The starting design is a nanobody that lies across a largely helical, acid-rich face of its target, a YdhR family protein from Mycobacteriales. All structures here are modeled, and the effects on binding are estimates that no experiment has tested.

Target: MHAQLITYKPAGIDNDRYAAEFIEPFTEYFAGLDTLVTKVWFGSPDTPVHGGFYVWQNKEAMDAFMSSDAAKDIMSREYITELTSQDWPVNVPSSIRSRGLSEANAV

Starting nanobody: QVQLQESGGGLVQAGGSLRLSCAASGSIDSINRAGWYRQAPGKQREFVAISIDGILRYAGSVKGRFTISRDNAKNTVYLQMNSLEPEDTAVYYCNVFANGRNYWGQGTQVTVSA

Predicted starting complex, target first:
Amino acid sequence: MHAQLITYKPAGIDNDRYAAEFIEPFTEYFAGLDTLVTKVWFGSPDTPVHGGFYVWQNKEAMDAFMSSDAAKDIMSREYITELTSQDWPVNVPSSIRSRGLSEANAV
Amino acid sequence: QVQLQESGGGLVQAGGSLRLSCAASGSIDSINRAGWYRQAPGKQREFVAISIDGILRYAGSVKGRFTISRDNAKNTVYLQMNSLEPEDTAVYYCNVFANGRNYWGQGTQVTVSA
């Protein structure tokens, strides 16, 4: 398993457009992405930093996403600014013990 | 410049079907993402369907009834709407990511009568 933190700052888009044009469709995209173990979305309308914490099946799954048409679309949006990505291998036993992963997700 | 034109909206009875079309015109290399959205009177615009990276996903309220598709030779995106319900009444908007930019159509009205 491989973890990723992506952060960015939405700018120049109102909250309703951001929710409808970005949050909603990409929520469905990631829900359908079989190589994604989990994603925690963070940020609220009144916070400057938004993003997600991802757990991928492996690093290859993360790399495939980062080169996908979905990633290109996300990174091309004028209102997605200051995007950063960091990634690490997952400590699976400790993550299960502290309820960060379920045993069913720990493959 | 890319322009989107929706068509195929109208009045239909509950249980009926409609097929919406969204024709993209202008200088276009390829459609990287296709999507459909709708806005009912007094409501916020909501997501309906997306097609990207070979993944097709739908809002829960339309899953199993609506199908997004595209004809790349015609640069056209479709929404097949089956088993229509009065709650599906809205203006439907096409949204396309192409040439590194997002484009929106003007919308087409769909009205489902009981």
């Amino acid at each position: 398993m491989h973890a990723q933190l992506i952060t960015y700052k939405p700018a120049g888009i109102d909250n309703d457009r951001y929710a409808a044009e970005f949050i909603e469709p990409f929520t469905e995209y990631f829900a359908g992405l079989d190589t994604l173990v989990t994603k925690v979305w963070f940020g609220s309308p009144d916070t400057p930093v938004h993003g997600g914490f991802y757990v991928w099946q492996n690093k290859e799954a993360m790399d495939a996403f980062m080169s996908s048409d979905a990633a290109k679309d996300i990174m091309s949006r004028e209102y997605i600014t200051e995007l950063t990505s960091q990634d690490w291998p997952v400590n699976v036993p400790s993550s299960i013990r502290s309820r960060g992963l379920s045993e069913a997700n720990a493959v | 410049q890319v322009q989107l034109q929706e068509s195929g909206g109208g009045l239909v009875q509950a249980g009926g079907s409609l097929r919406l079309s969204c024709a993209a015109s202008g200088s276009i290399d390829s459609i990287n993402r296709a999507g459909w959205y709708r806005q009912a009177p007094g409501k916020q615009r909501e997501f309906v369907a997306i097609s990207i990276d070979g993944i097709l996903r739908y809002a829960g309220s339309v899953k199993g009834r609506f199908t997004i598709s595209r004809d790349n030779a015609k640069n056209t995106v479709y929404l097949q709407m089956n088993s229509l319900e009065p709650e599906d009444t809205a203006v439907y908007y096409c949204n396309v990511f192409a040439n590194g930019r997002n484009y929106w159509g003007q919308g087409t009205q769909v009205t489902v009568s009981a």

Residues are numbered sequentially along each chain, not by an antibody scheme. In the binder's CDR2, I52, D53 and I55 gather around target Y29, while R57 forms a salt bridge with target E28. Framework residues Y37, Q44, F47 and W104 cover the target from D16 to E28. Binder R33 in CDR1 and F97 in CDR3 both meet target D73. This design is the first reference, and mutations carry forward only when they improve on the reference.

Round 1 combines I50W and D53W, and the pair comes out behind in the prediction. Binder I50 originally grazes target P25, and D53 hydrogen-bonds to the backbone of target D69 and A70. The mutant cannot be placed reliably, so crowding by two tryptophans is only a guess.

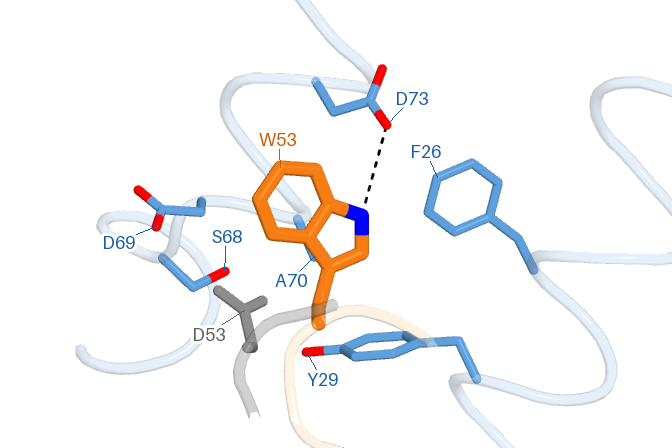
D53W near target Y29, D69 and A70, with the old side chain gray, the new one orange and target residues blue. Only one of the repeated predictions is pictured each time, with dashes for its possible hydrogen bonds; a bond that most other predictions lack is treated as absent in the text.

Round 2 tries R33L, which is strongly favored by the calculation and becomes the reference. The arginine has a salt bridge to target D73 but also sits near positively charged target R77. Leucine rests against target D69 and D73, while binder R45 gains a salt bridge to target E21 and binder I50 reaches target Y29. Relief from repulsion and a better overall fit may outweigh the lost ion pair.

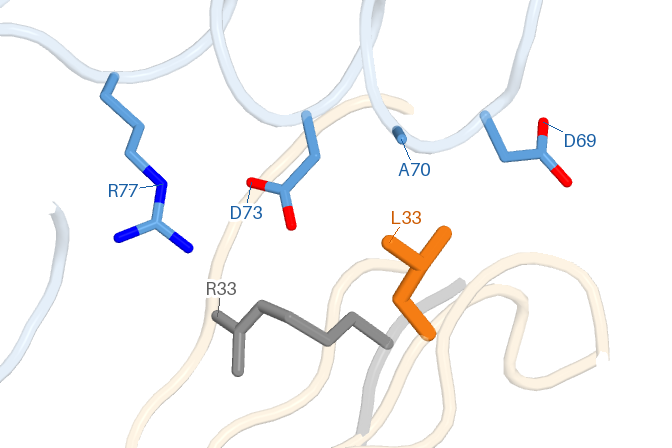
R33L beside target D69, D73 and R77.

In round 3, I52L comes out far behind in the prediction. Isoleucine contacts target F26, Y29 and A70, whereas leucine trades F26 for D69, and binder I50 loses its contact with Y29. The two side chains are the same size, which suggests that shape matters here.

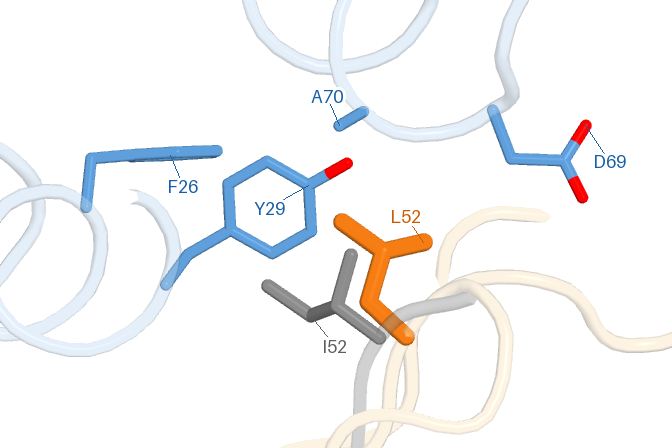
I52L among target F26, Y29, D69 and A70.

Round 4 pairs S30R with I52L and finishes about level with the reference, so neither is kept. Binder S30 has no stable partner, but arginine reaches target D69 to form a salt bridge, and this time L52 retains target F26. Since only S30R separates this variant from the previous one, it appears to offset leucine's cost.

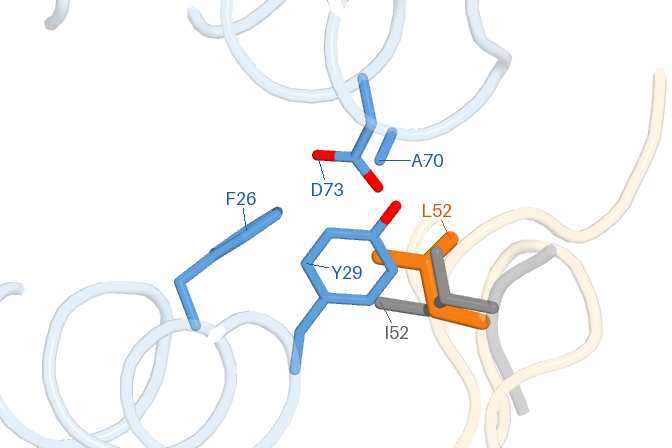
I52L with target F26, Y29, A70 and D73.

The calculation disfavors round 5's combination of R57V and F97D. Valine still touches target E28 but gives up arginine's salt bridge, backbone hydrogen bond and reach to target A31 and G32. Aspartate gains a hydrogen bond to target S76, yet puts a negative charge beside target D73. Either mutation could be a poor match for this acidic surface.

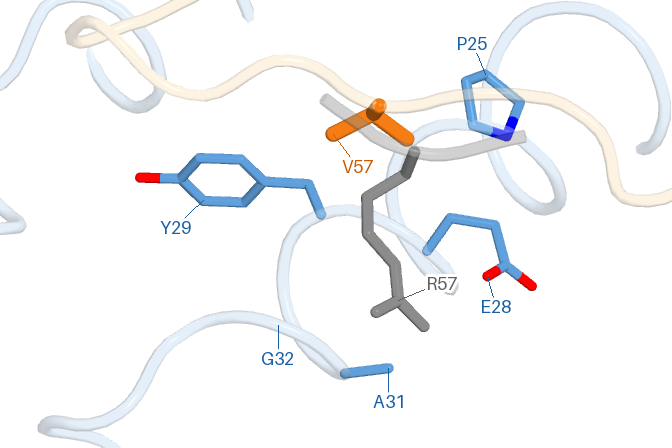
R57V beside target E28, Y29, A31 and G32.

N32S, in round 6, leaves the prediction essentially unchanged. Asparagine brushes target D69 and serine settles against it, a small adjustment that leaves the other contacts as they are.

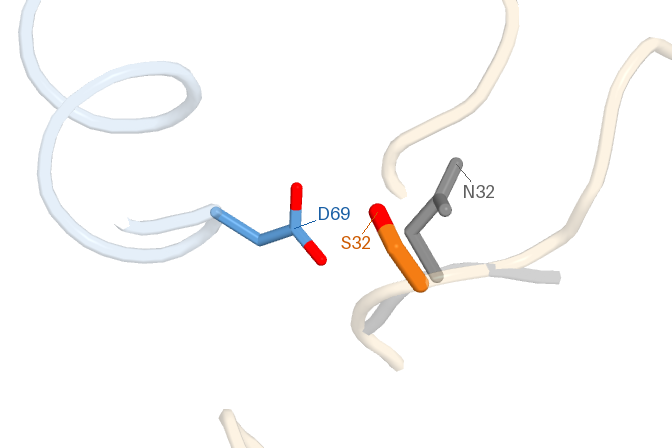
N32S next to target D69.

Round 7 brings L56I and N102H, which roughly tie with the reference. Neither side chain at binder position 56 engages the target consistently. N102 hydrogen-bonds to target D73, S76 and R77; histidine keeps the bond to D73 and leans on D73 and R77, perhaps a fair exchange.

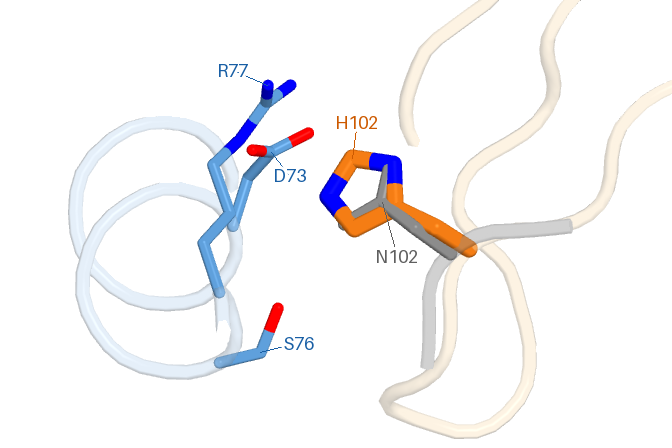
N102H facing target D73, S76 and R77.

With I50L and D53N, round 8 lands far behind in the prediction. In the reference, I50 lies against target P25 and Y29, and D53 hydrogen-bonds to target Y29 and the backbone of A70. Both substitutions look conservative, but they alter branching and charge, respectively. No dependable pose emerges to show which matters more.

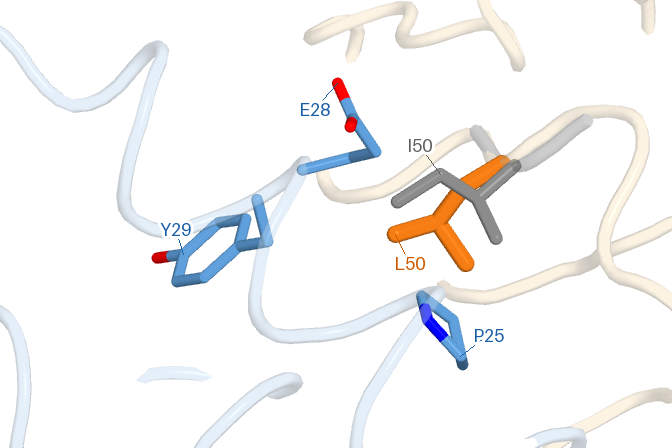
I50L near target P25, E28 and Y29.

Round 9 introduces D53A and F97E, a pair heavily disfavored by the calculation. Alanine cannot make aspartate's side-chain hydrogen bonds, and glutamate replaces a ring resting on target K72 and D73 with another acid. Both are plausible costs, though the mutant's placement is too uncertain to confirm them.

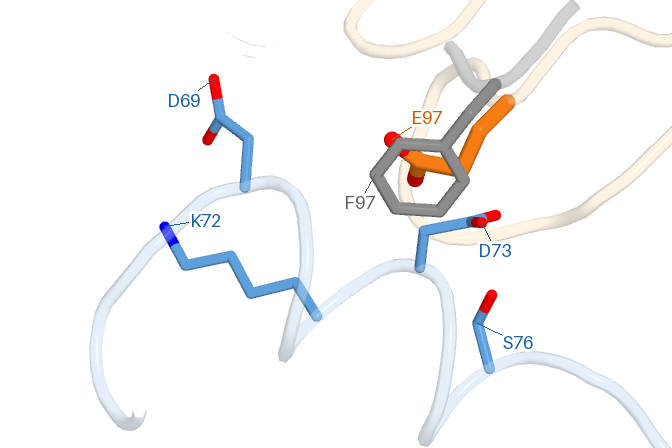
F97E near target K72, D73 and S76.

In round 10, D53S and Y58E together fall far behind the reference. Serine only skims target D69 and A70, without aspartate's hydrogen bonds, and binder Q44 loses its bond to target D16. Binder position 58 has little contact with target E28 before or after, although glutamate may add some repulsion there.

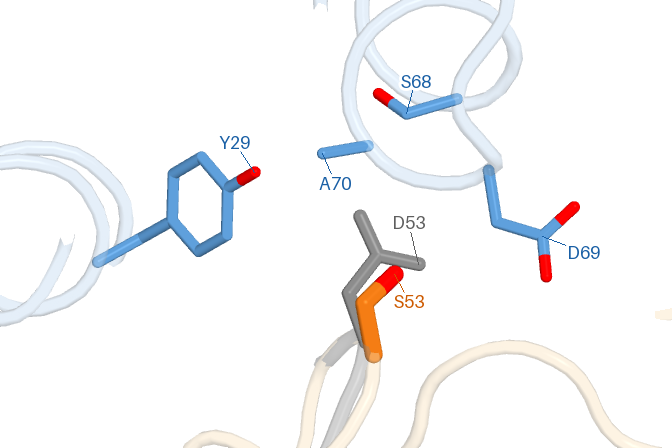
D53S among target Y29, S68, D69 and A70.

Round 11 makes L33F and R57S in the binder, and the calculation strongly disfavors the result. Despite its size, phenylalanine makes only glancing contact with target F26, D73 and R77. Serine preserves the hydrogen bond to the backbone of target E28 but loses the salt bridge and the contacts with target A31 and G32. Poorer packing at either site could contribute.

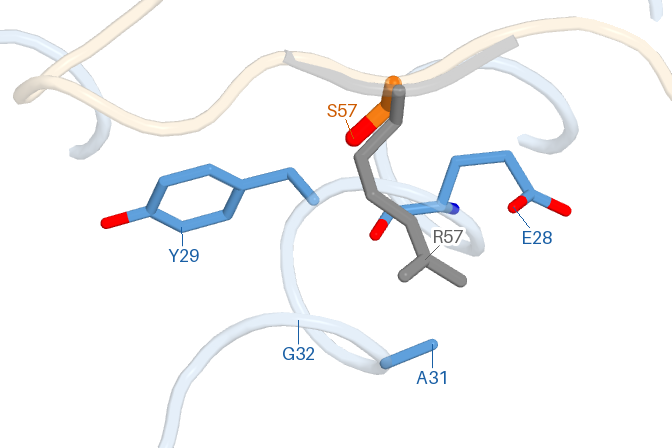
R57S alongside target E28, Y29, A31 and G32.

D53Q and I55P, the mutations of round 12, come out far behind in the prediction. Glutamine lengthens and neutralizes a hydrogen-bonding side chain. Proline replaces an isoleucine that sits on the target's Y29 and L33, and it also constrains the backbone. CDR2 may be distorted, but there is no trustworthy pose to check.

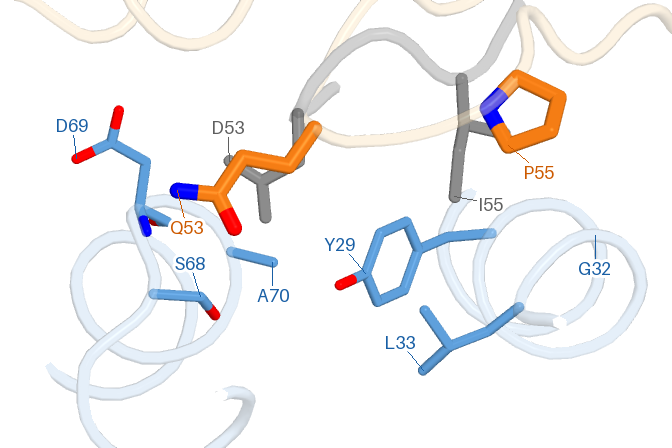
D53Q and I55P laid onto the earlier design's pose, near target Y29, L33, D69 and A70.

Round 13 tests S30R alone, and the calculation has no clear preference, so the reference stands. The salt bridge to target D69 appears again where serine has no lasting contact. An exposed ion pair competes with water, which may explain why its value seems to depend on the surrounding residues.

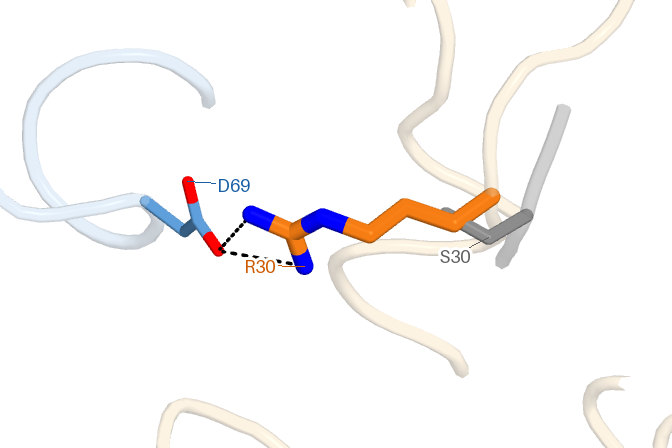
S30R next to target D69.

Round 14 combines I52V and N102P and comes out ahead in the prediction, so both join R33L in the reference. The smaller valine contacts target Y29, D69 and A70, while binder L33 takes up contact with target F26. Binder D53 adds hydrogen bonds to target S68 and the backbone of D69. Proline gives up asparagine's bonds to target D73, S76 and R77. Closer seating of CDR2 may be the benefit, but this round cannot separate the mutations.

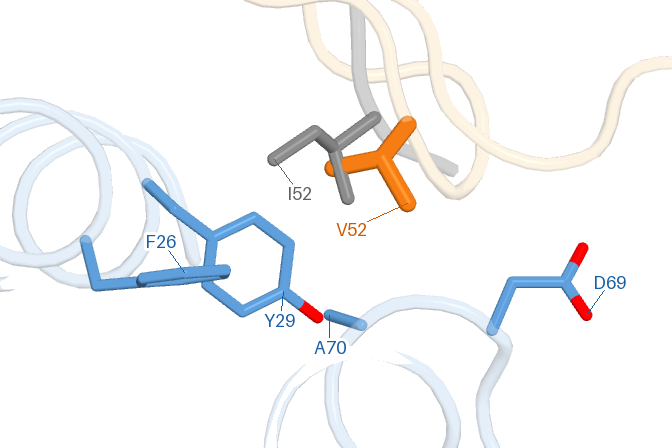
I52V among target F26, Y29, D69 and A70.

In round 15, Y58K with G100E is sharply disfavored by the calculation. Before and after, binder position 58 hardly meets target E28, and position 100 hardly meets target S76. The contacts do not explain this loss.

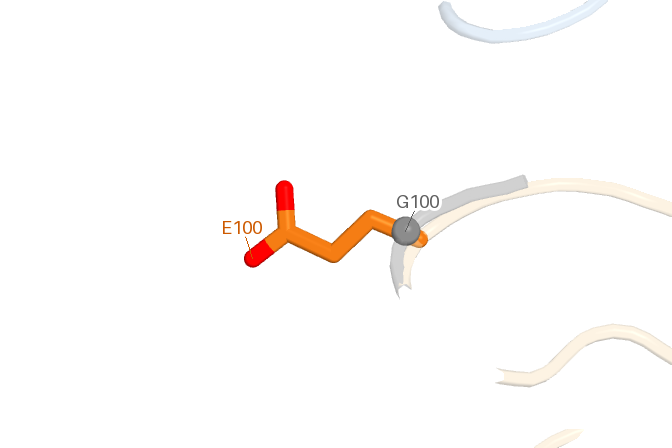
G100E, with no target residue close enough to draw.

Round 16 tries R57K and P102L, which come out far behind in the prediction. Lysine keeps the positive charge but lacks the flat, hydrogen-bonding guanidinium group that arginine offers target E28. Leucine replaces a proline that only brushes target D73 and S76. Without a reliable pose for the mutant, the cause stays open.

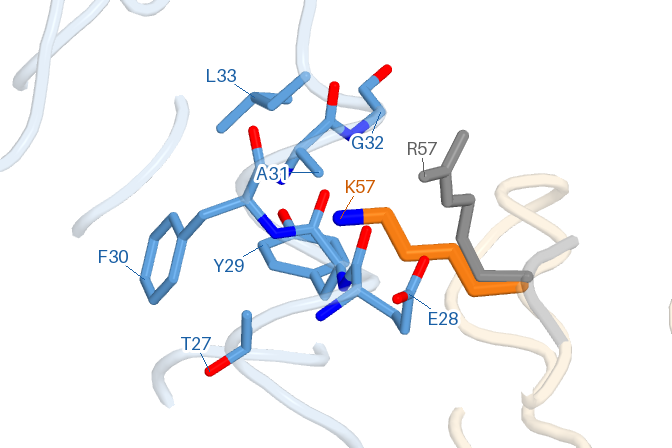
R57K laid onto the earlier design's pose, near target E28, A31 and G32.

Round 17 applies S30R and P102N, and the calculation favors the pair, making it the reference. Arginine forms its salt bridge with target D69, and binder N32 gains a hydrogen bond to the same residue. The restored asparagine hydrogen-bonds to target D73, which proline cannot do. Either set of polar contacts, or both, could supply the gain.

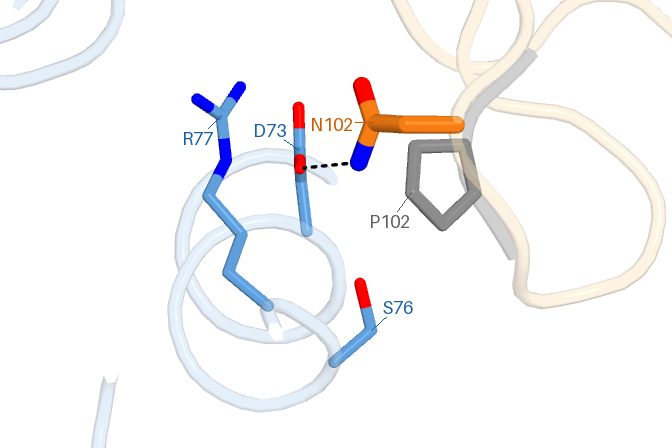
P102N facing target D73, S76 and R77.

That design is the best overall. It differs from the start by S30R, R33L and I52V and comes out far ahead of it in the prediction, with a confidently modeled interface.

Final nanobody: QVQLQESGGGLVQAGGSLRLSCAASGSIDRINLAGWYRQAPGKQREFVAISVDGILRYAGSVKGRFTISRDNAKNTVYLQMNSLEPEDTAVYYCNVFANGRNYWGQGTQVTVSA

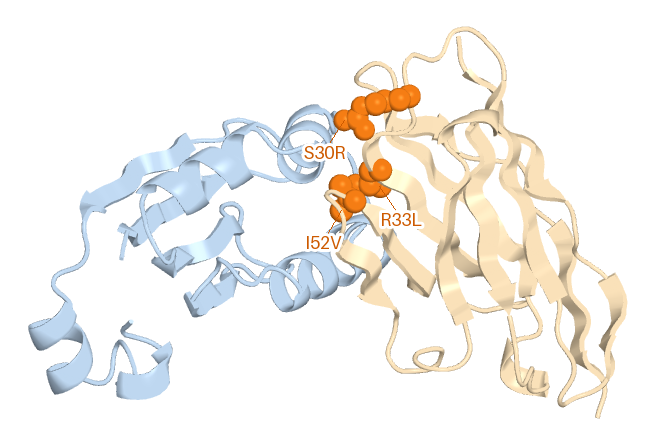
The whole final complex, with the target pale blue, the binder pale orange and the side chains that differ from the start as orange spheres.

The predictions favor a binder that fits CDR2 closely around target Y29, supported by framework contacts from target D16 to E28. The preferred arrangement has isoleucine at binder positions 50 and 55 and a compact, beta-branched residue at 52. Valine has indirect support there, since I52V is all that separates the final design from the level-pegging variant of round 13. Binder D53 supplies hydrogen bonds despite its closeness to target D69, and binder R57 offers target E28 both charge and packing. Every variant replacing either falls behind, though always with a second mutation present.

The clearest single predicted gain comes from leucine at binder position 33, a moderate-sized, neutral side chain where target D73 and R77 present opposite charges. Around it, the favored binder has an aromatic ring at 97 and hydrogen-bond donors at 30, 32 and 102 facing target D69 and D73, with some latitude in those polar positions. The calculations argue against leucine alone at 52 and, less directly, against acids at 97, changes at 50 or 58, and proline at 55. On this surface, even a swap that preserves size or charge needs checking for fit.